Shaping a nanobody against a MerR family regulator

The target is a MerR family transcriptional regulator from Syntrophobacteraceae, or possibly one domain of it.

Target sequence: MIRLRRTSRLEAYLDVYDVAAETGVHPEFIRRLVRLGLLDPVEAREDERLLFEVSAVPLVRKIIRLRRDLGLNYAGIGVVLELMERIESLEAKIRELEGDLFE

Starting nanobody sequence: QVQLVESGGGLVRTGGSLRLSCAASGSISSGSVAKWYRQAPGLQREWIATINFFGRVNYASSVEGRFTGSRENEETVYLYLNNLEPEDTAVYYCEVVDAVTDESYWGQGTQVTVSS

Modelled complex:
Amino acid sequence: MIRLRRTSRLEAYLDVYDVAAETGVHPEFIRRLVRLGLLDPVEAREDERLLFEVSAVPLVRKIIRLRRDLGLNYAGIGVVLELMERIESLEAKIRELEGDLFE
Amino acid sequence: QVQLVESGGGLVRTGGSLRLSCAASGSISSGSVAKWYRQAPGLQREWIATINFFGRVNYASSVEGRFTGSRENEETVYLYLNNLEPEDTAVYYCEVVDAVTDESYWGQGTQVTVSS
């Protein structure tokens, strides 16, 4: 785990090994998800110093479940993740509009 | 045989803008992911942006707010470089990853030079 300290609080970023350990996978699986665009690092250099926000852990776990439980290939997982995010965005918009209506 | 060609680089003054393009000259699978990188002289290659096949873009924090990626179609993506600074001087590369075959294709790069 790599930490970036700020004046008011600690922030923690995870490297590939941290994410792999937290999710029970080989580090090469994490690198593959990055290569396929399913997981985005905060910073990436050619020396493979990949840093992730802590939210990468639940995302990787979701990808594992989609692959295991639905048998999706990685392109299909990408489609599902995008559609789920769009649904969440639309539901949040609906709640916002309903709140405006009832005020 | 897939060939990627980056274009749109050149010399521009500080504060200027450029549009880079990356075009495939062959068939690639639907579901491709495009990525932009840059490499300044003497530095390691830096990831800049990922454009999924739906056209959604994620950016490195170093360029967020200044650069905008977009997908025209399955074969062509753009990177809009705005408010350029001398530190943005680099060779810019496009990578396309075929999510079905797990193969990567790279362009040869396009030079961007920002004068002060």

The site includes the target's basic Arg32 and Arg35, nonpolar Leu36, Ala75 and Val79, and acidic Asp40, Glu82 and Glu85. Numbering runs sequentially along each chain, without an antibody scheme. All structures and outcomes here are computed, and none is measured in an experiment.

The first variant is K35Y. In the binder's CDR1 loop, Lys35 hydrogen-bonds to the backbone of target Val34 and Arg35. Is the tyrosine version a better binder than the starting design?

Prediction: No, it is a poorer one. No reliable binding arrangement emerges, so there are no new contacts to interpret. Lys35 stays.

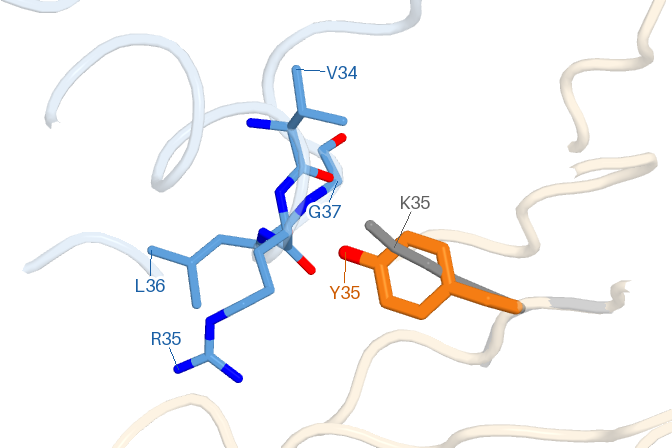
K35Y overlaid on the earlier pose near target Val34 and Arg35, with the old side chain gray, the new one orange and target residues blue. Here and below, any dashes link polar atoms that lie close in one sampled model; the description keeps to bonds found in a majority of the models.

In CDR2, Arg56 forms salt bridges with target Glu82 and Glu85. Would R56Y make binding worse or better?

Prediction: Worse. The binder's placement is uncertain, but giving up a positive charge beside these glutamates is a plausible cost.

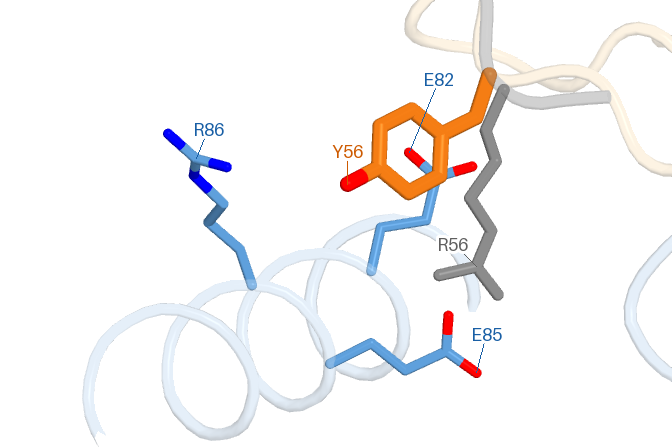
R56Y beside target Glu82, Glu85 and Arg86.

In CDR3, Asp102 forms salt bridges with target Arg32 and Arg35. Would D102E help or hurt the interaction?

Prediction: It helps greatly. Glu102 keeps the Arg32 bridge, loses the Arg35 bridge and rests against target Leu36, as binder Val97 now does too. The extra methylene probably adds nonpolar contact while preserving the charge. D102E is carried forward.

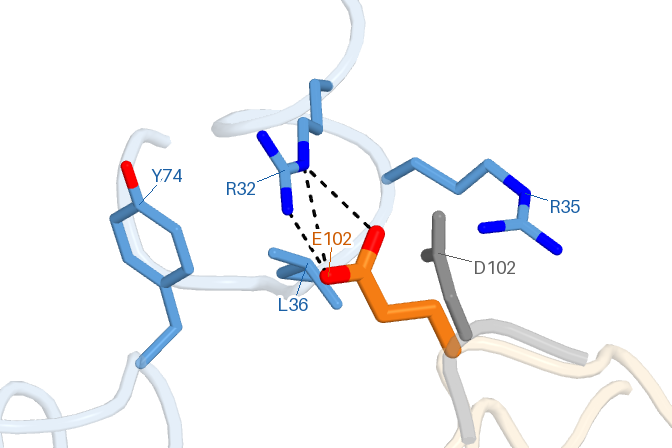
D102E with target Arg32, Arg35 and Leu36.

Binder Asn52, in CDR2, hydrogen-bonds to target Glu82. What is the effect of N52K?

Prediction: Favourable, as binding improves. Lys52 forms a salt bridge with target Asp40, bonds to the Gly37 backbone and lies against Glu82. A long, positive side chain seems to suit this acidic patch, even though binder Arg56 loses its Glu82 bridge. N52K joins D102E in the best design so far.

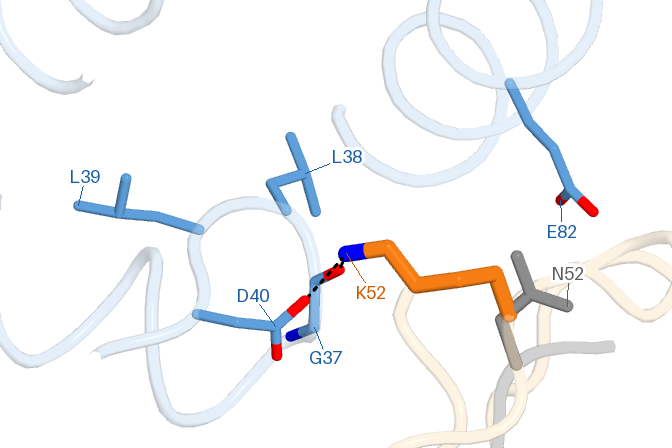
N52K among target Gly37, Asp40 and Glu82.

Binder Lys35 still bonds to the backbone of target Val34 and Arg35. Which way does binding move with K35L?

Prediction: Downward. Leucine only grazes those residues, and binder Trp47 and Thr50 lose contacts with target Asp40. Both replacements at this position remove the lysine's amine, which is probably what the target backbone favors.

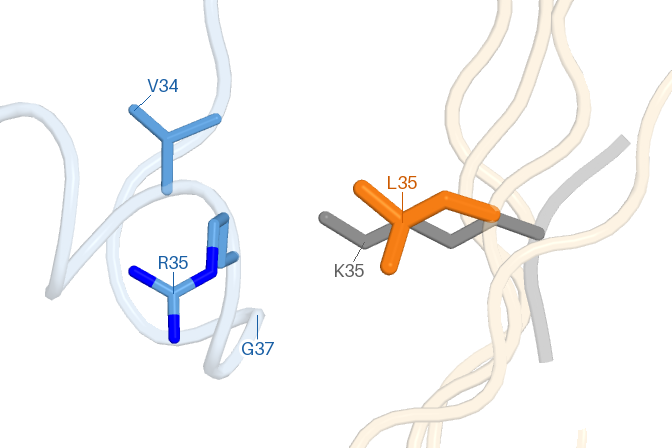
K35L near target Val34, Arg35 and Gly37.

Binder Glu102 pairs with target Arg32 and leans on Leu36. Does E102P bind better than the best design so far?

Prediction: No, it binds less well. Proline keeps the Leu36 contact but has no charge to offer Arg32, suggesting that packing alone is insufficient here.

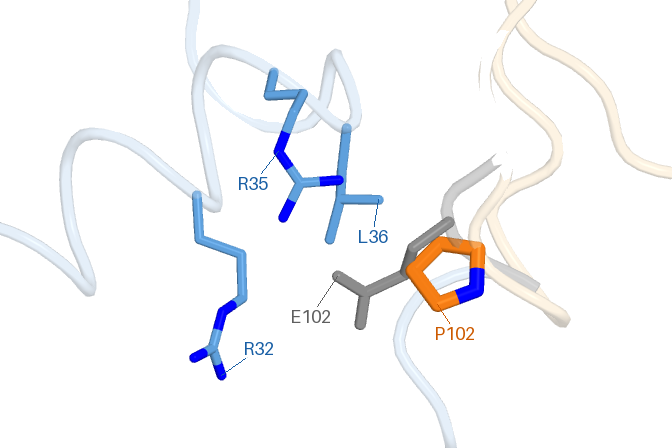
E102P beside target Arg32, Arg35 and Leu36.

The backbone of Gly55, in CDR2, hydrogen-bonds to target Glu82. Would G55H make binding worse or better?

Prediction: Neither. His55 only brushes Glu82, while binder Arg56 gains packing against target Glu85, perhaps in compensation. Glycine stays.

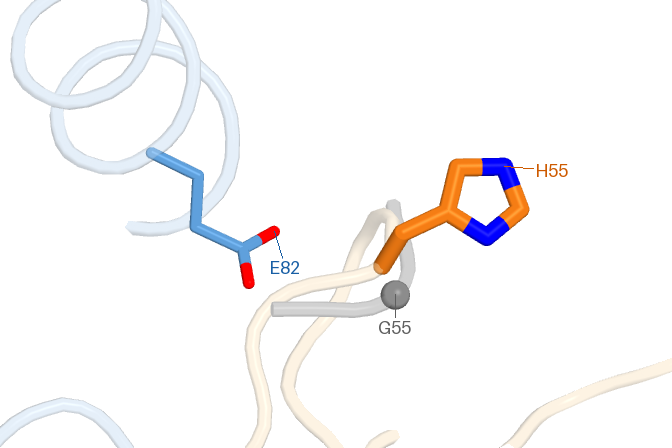
G55H next to target Glu82.

Ala99, in CDR3, sits against target Leu36 and Ala75. Would A99S help or hurt?

Prediction: Neither, really. Serine keeps both contacts and adds a hydrogen bond to the Leu36 backbone, which may only repay the cost of taking its hydroxyl out of water. The substitution is not kept.

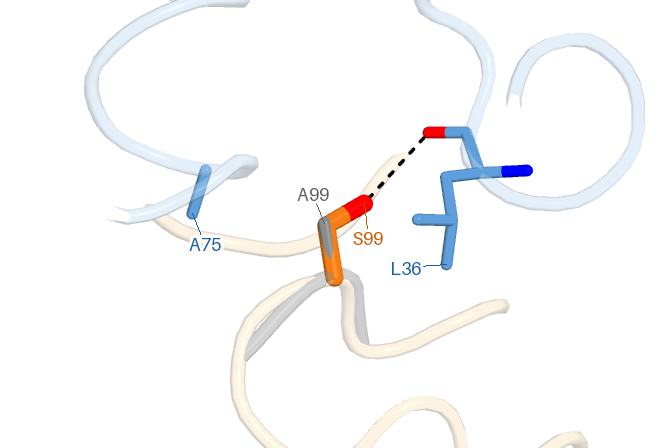
A99S with target Leu36 and Ala75.

Thr50, in CDR2, hydrogen-bonds to target Asp40. How does T50L affect binding?

Prediction: Unfavourably. Leucine touches target Gly37 instead, and binder framework contacts with target Arg45 and Glu46 are lost. A new salt bridge from binder Lys52 to target Glu85 apparently cannot make up for these losses and the missing hydroxyl.

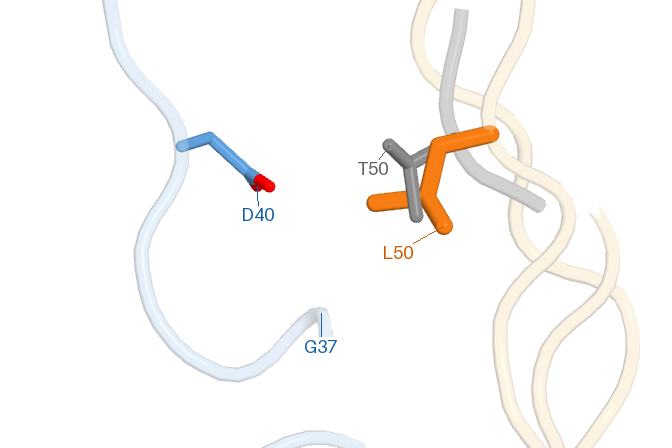
T50L near target Gly37 and Asp40.

The next variant combines G31L, A99L and V100E. Binder Gly31 and Val100 both skim target Ala75, while binder Ala99 contacts target Leu36 and Ala75. Which way does binding move?

Prediction: Upward. Leu31 settles against Ala75, Leu99 reaches target Leu36, Leu38, Tyr74 and Ala75, and Glu100 makes little contact. Fuller coverage of this nonpolar patch is the likely gain, though no single substitution can be credited. All three are carried forward.

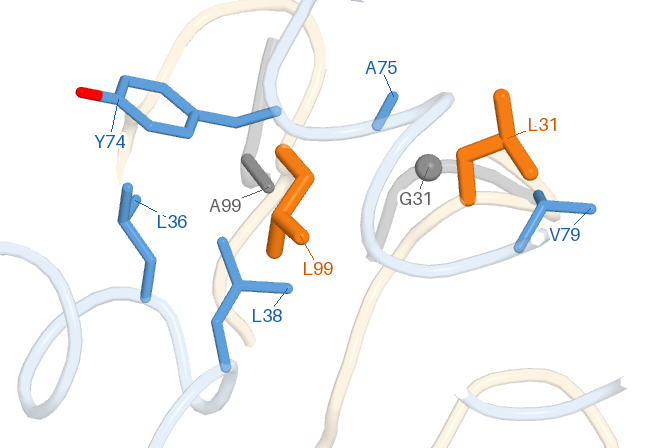
A99L and G31L against target Leu36, Leu38, Tyr74 and Ala75.

Phe53, in CDR2, covers target Ala75, Gly78 and Val79, and its backbone bonds to Glu82. Is the F53I version a better binder?

Prediction: No, they are on par. Isoleucine keeps all of these contacts except Ala75, so an aromatic ring seems optional here. Phe53 is retained.

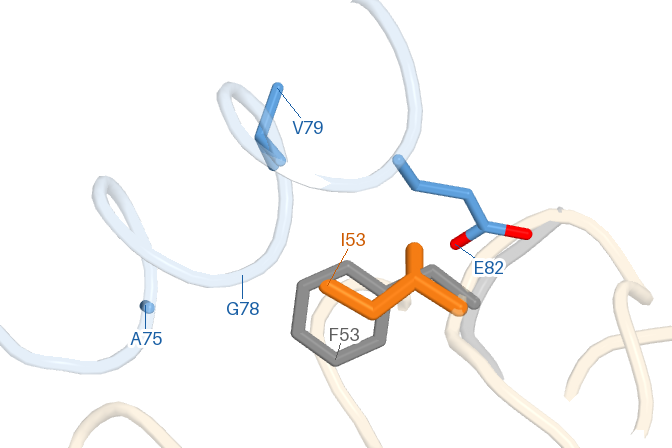
F53I beside target Ala75, Gly78, Val79 and Glu82.

Binder Phe53 lies along the target's Ala75 to Val79 stretch, Val97 touches target Leu36, and Leu99 spans the nonpolar patch. Would F53Y, V97P and L99I together make binding worse or better?

Prediction: Worse. Tyr53 loses target Ala75 and Ile99 loses target Leu36 and Leu38, although Pro97 still touches Leu36. Thinner packing or a proline-constrained loop could be responsible, but the effects cannot be separated.

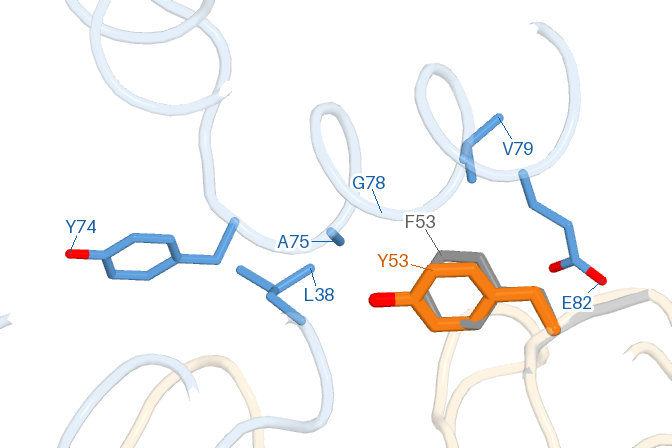
F53Y near target Ala75, Gly78, Val79 and Glu82.

Binder Lys35 bonds to the target backbone, Thr50 bonds to target Asp40, and Val97 rests on target Leu36. Would combining K35Y, T50H and V97W help or hurt?

Prediction: It hurts badly. The complex has no dependable pose. Crowding by the bulky rings is one possibility, and K35Y is already unfavourable alone in the starting design.

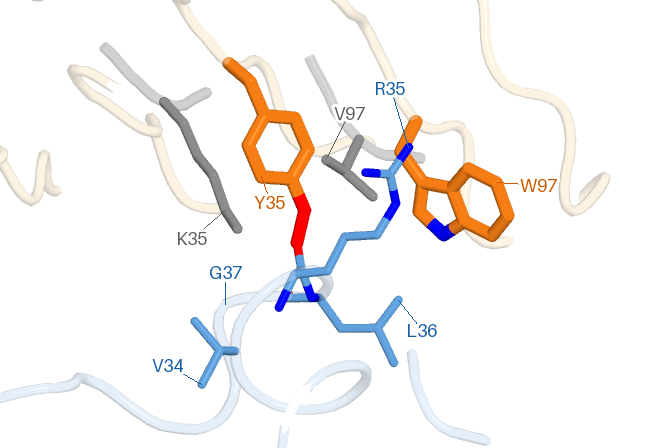
K35Y and V97W with target Val34, Arg35, Leu36 and Gly37.

Binder Lys52 pairs with target Asp40, Leu99 covers the patch around target Leu36, and Glu102 pairs with target Arg32. What is the joint effect of K52N, L99F and E102D?

Prediction: Strongly unfavourable. Asn52 loses target Asp40 and Gly37, Phe99 misses target Leu38, and Asp102 regains the bridge to target Arg35 but leaves Leu36. Reversing two earlier gains probably contributes, while the phenylalanine's share is unclear.

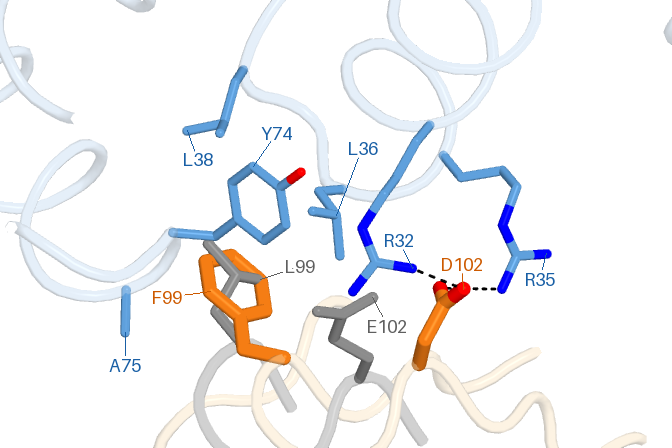
L99F and E102D among target Arg32, Arg35, Leu36, Leu38 and Tyr74.

Phe54, in CDR2, nestles against target Val79, Glu82 and Leu83, with a backbone hydrogen bond to Glu82. Which way does binding move with F54W?

Prediction: Sharply downward. Tryptophan touches target Gly78 and Glu82 but loses Val79, Leu83 and the hydrogen bond. Binder Trp47 and Thr50 also let go of target Asp40, suggesting that the larger ring fits poorly and shifts the binder.

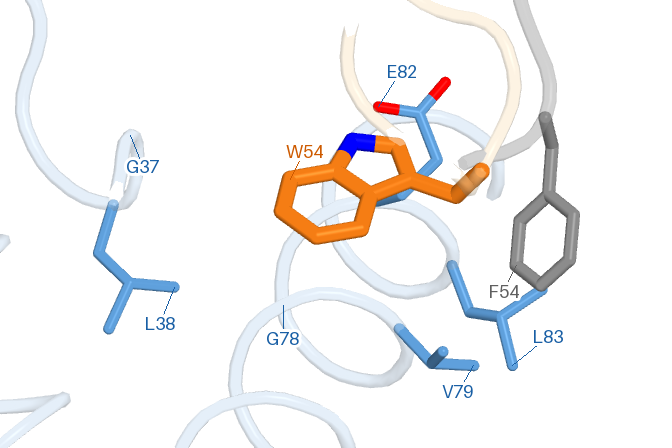
F54W beside target Gly78, Val79, Glu82 and Leu83.

In CDR3, Leu99 covers the nonpolar patch, Glu100 skims target Ala75, and Glu102 pairs with target Arg32. Do L99W, E100F and E102Y together make a better binder?

Prediction: No, a far poorer one. Trp99 loses target Leu36 and Tyr74, and Phe100 finds no lasting contact. Tyr102 reaches Tyr74 but gives up the salt bridge, while binder Leu31 and Phe53 lose target Ala75. Excess bulk and lost charge may both contribute.

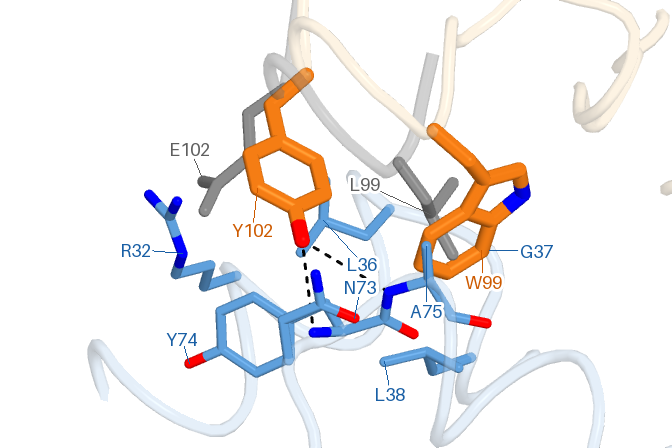
L99W and E102Y near target Arg32, Leu36, Leu38, Tyr74 and Ala75.

The best design overall carries G31L, N52K, A99L, V100E and D102E. It is predicted to bind far better than the start, with a confidently modelled interface.

Final sequence: QVQLVESGGGLVRTGGSLRLSCAASGSISSLSVAKWYRQAPGLQREWIATIKFFGRVNYASSVEGRFTGSRENEETVYLYLNNLEPEDTAVYYCEVVDLETEESYWGQGTQVTVSS

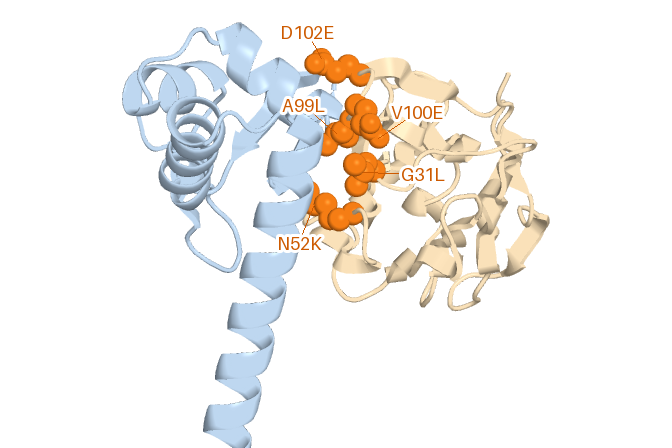
The whole final complex, with the target pale blue, the binder pale orange and side chains that differ from the start as orange spheres.

The predictions favor a binder that combines well-fitted nonpolar side chains with specific polar partners. On the polar side, they favor Lys35 against the target backbone, Thr50 and Lys52 at target Asp40, and Arg56 by target Glu82 and Glu85. At binder position 102, glutamate reaches both target Arg32 and Leu36.

For packing, they favor Phe54 against target Val79 and Leu83, and either phenylalanine or isoleucine at binder position 53. Leucines at 31 and 99 cover the area around target Ala75, though their benefit is seen only together and alongside Glu100. The changes to avoid are removing those polar groups, enlarging Phe54 to tryptophan, and loading CDR3 with bulky aromatic rings.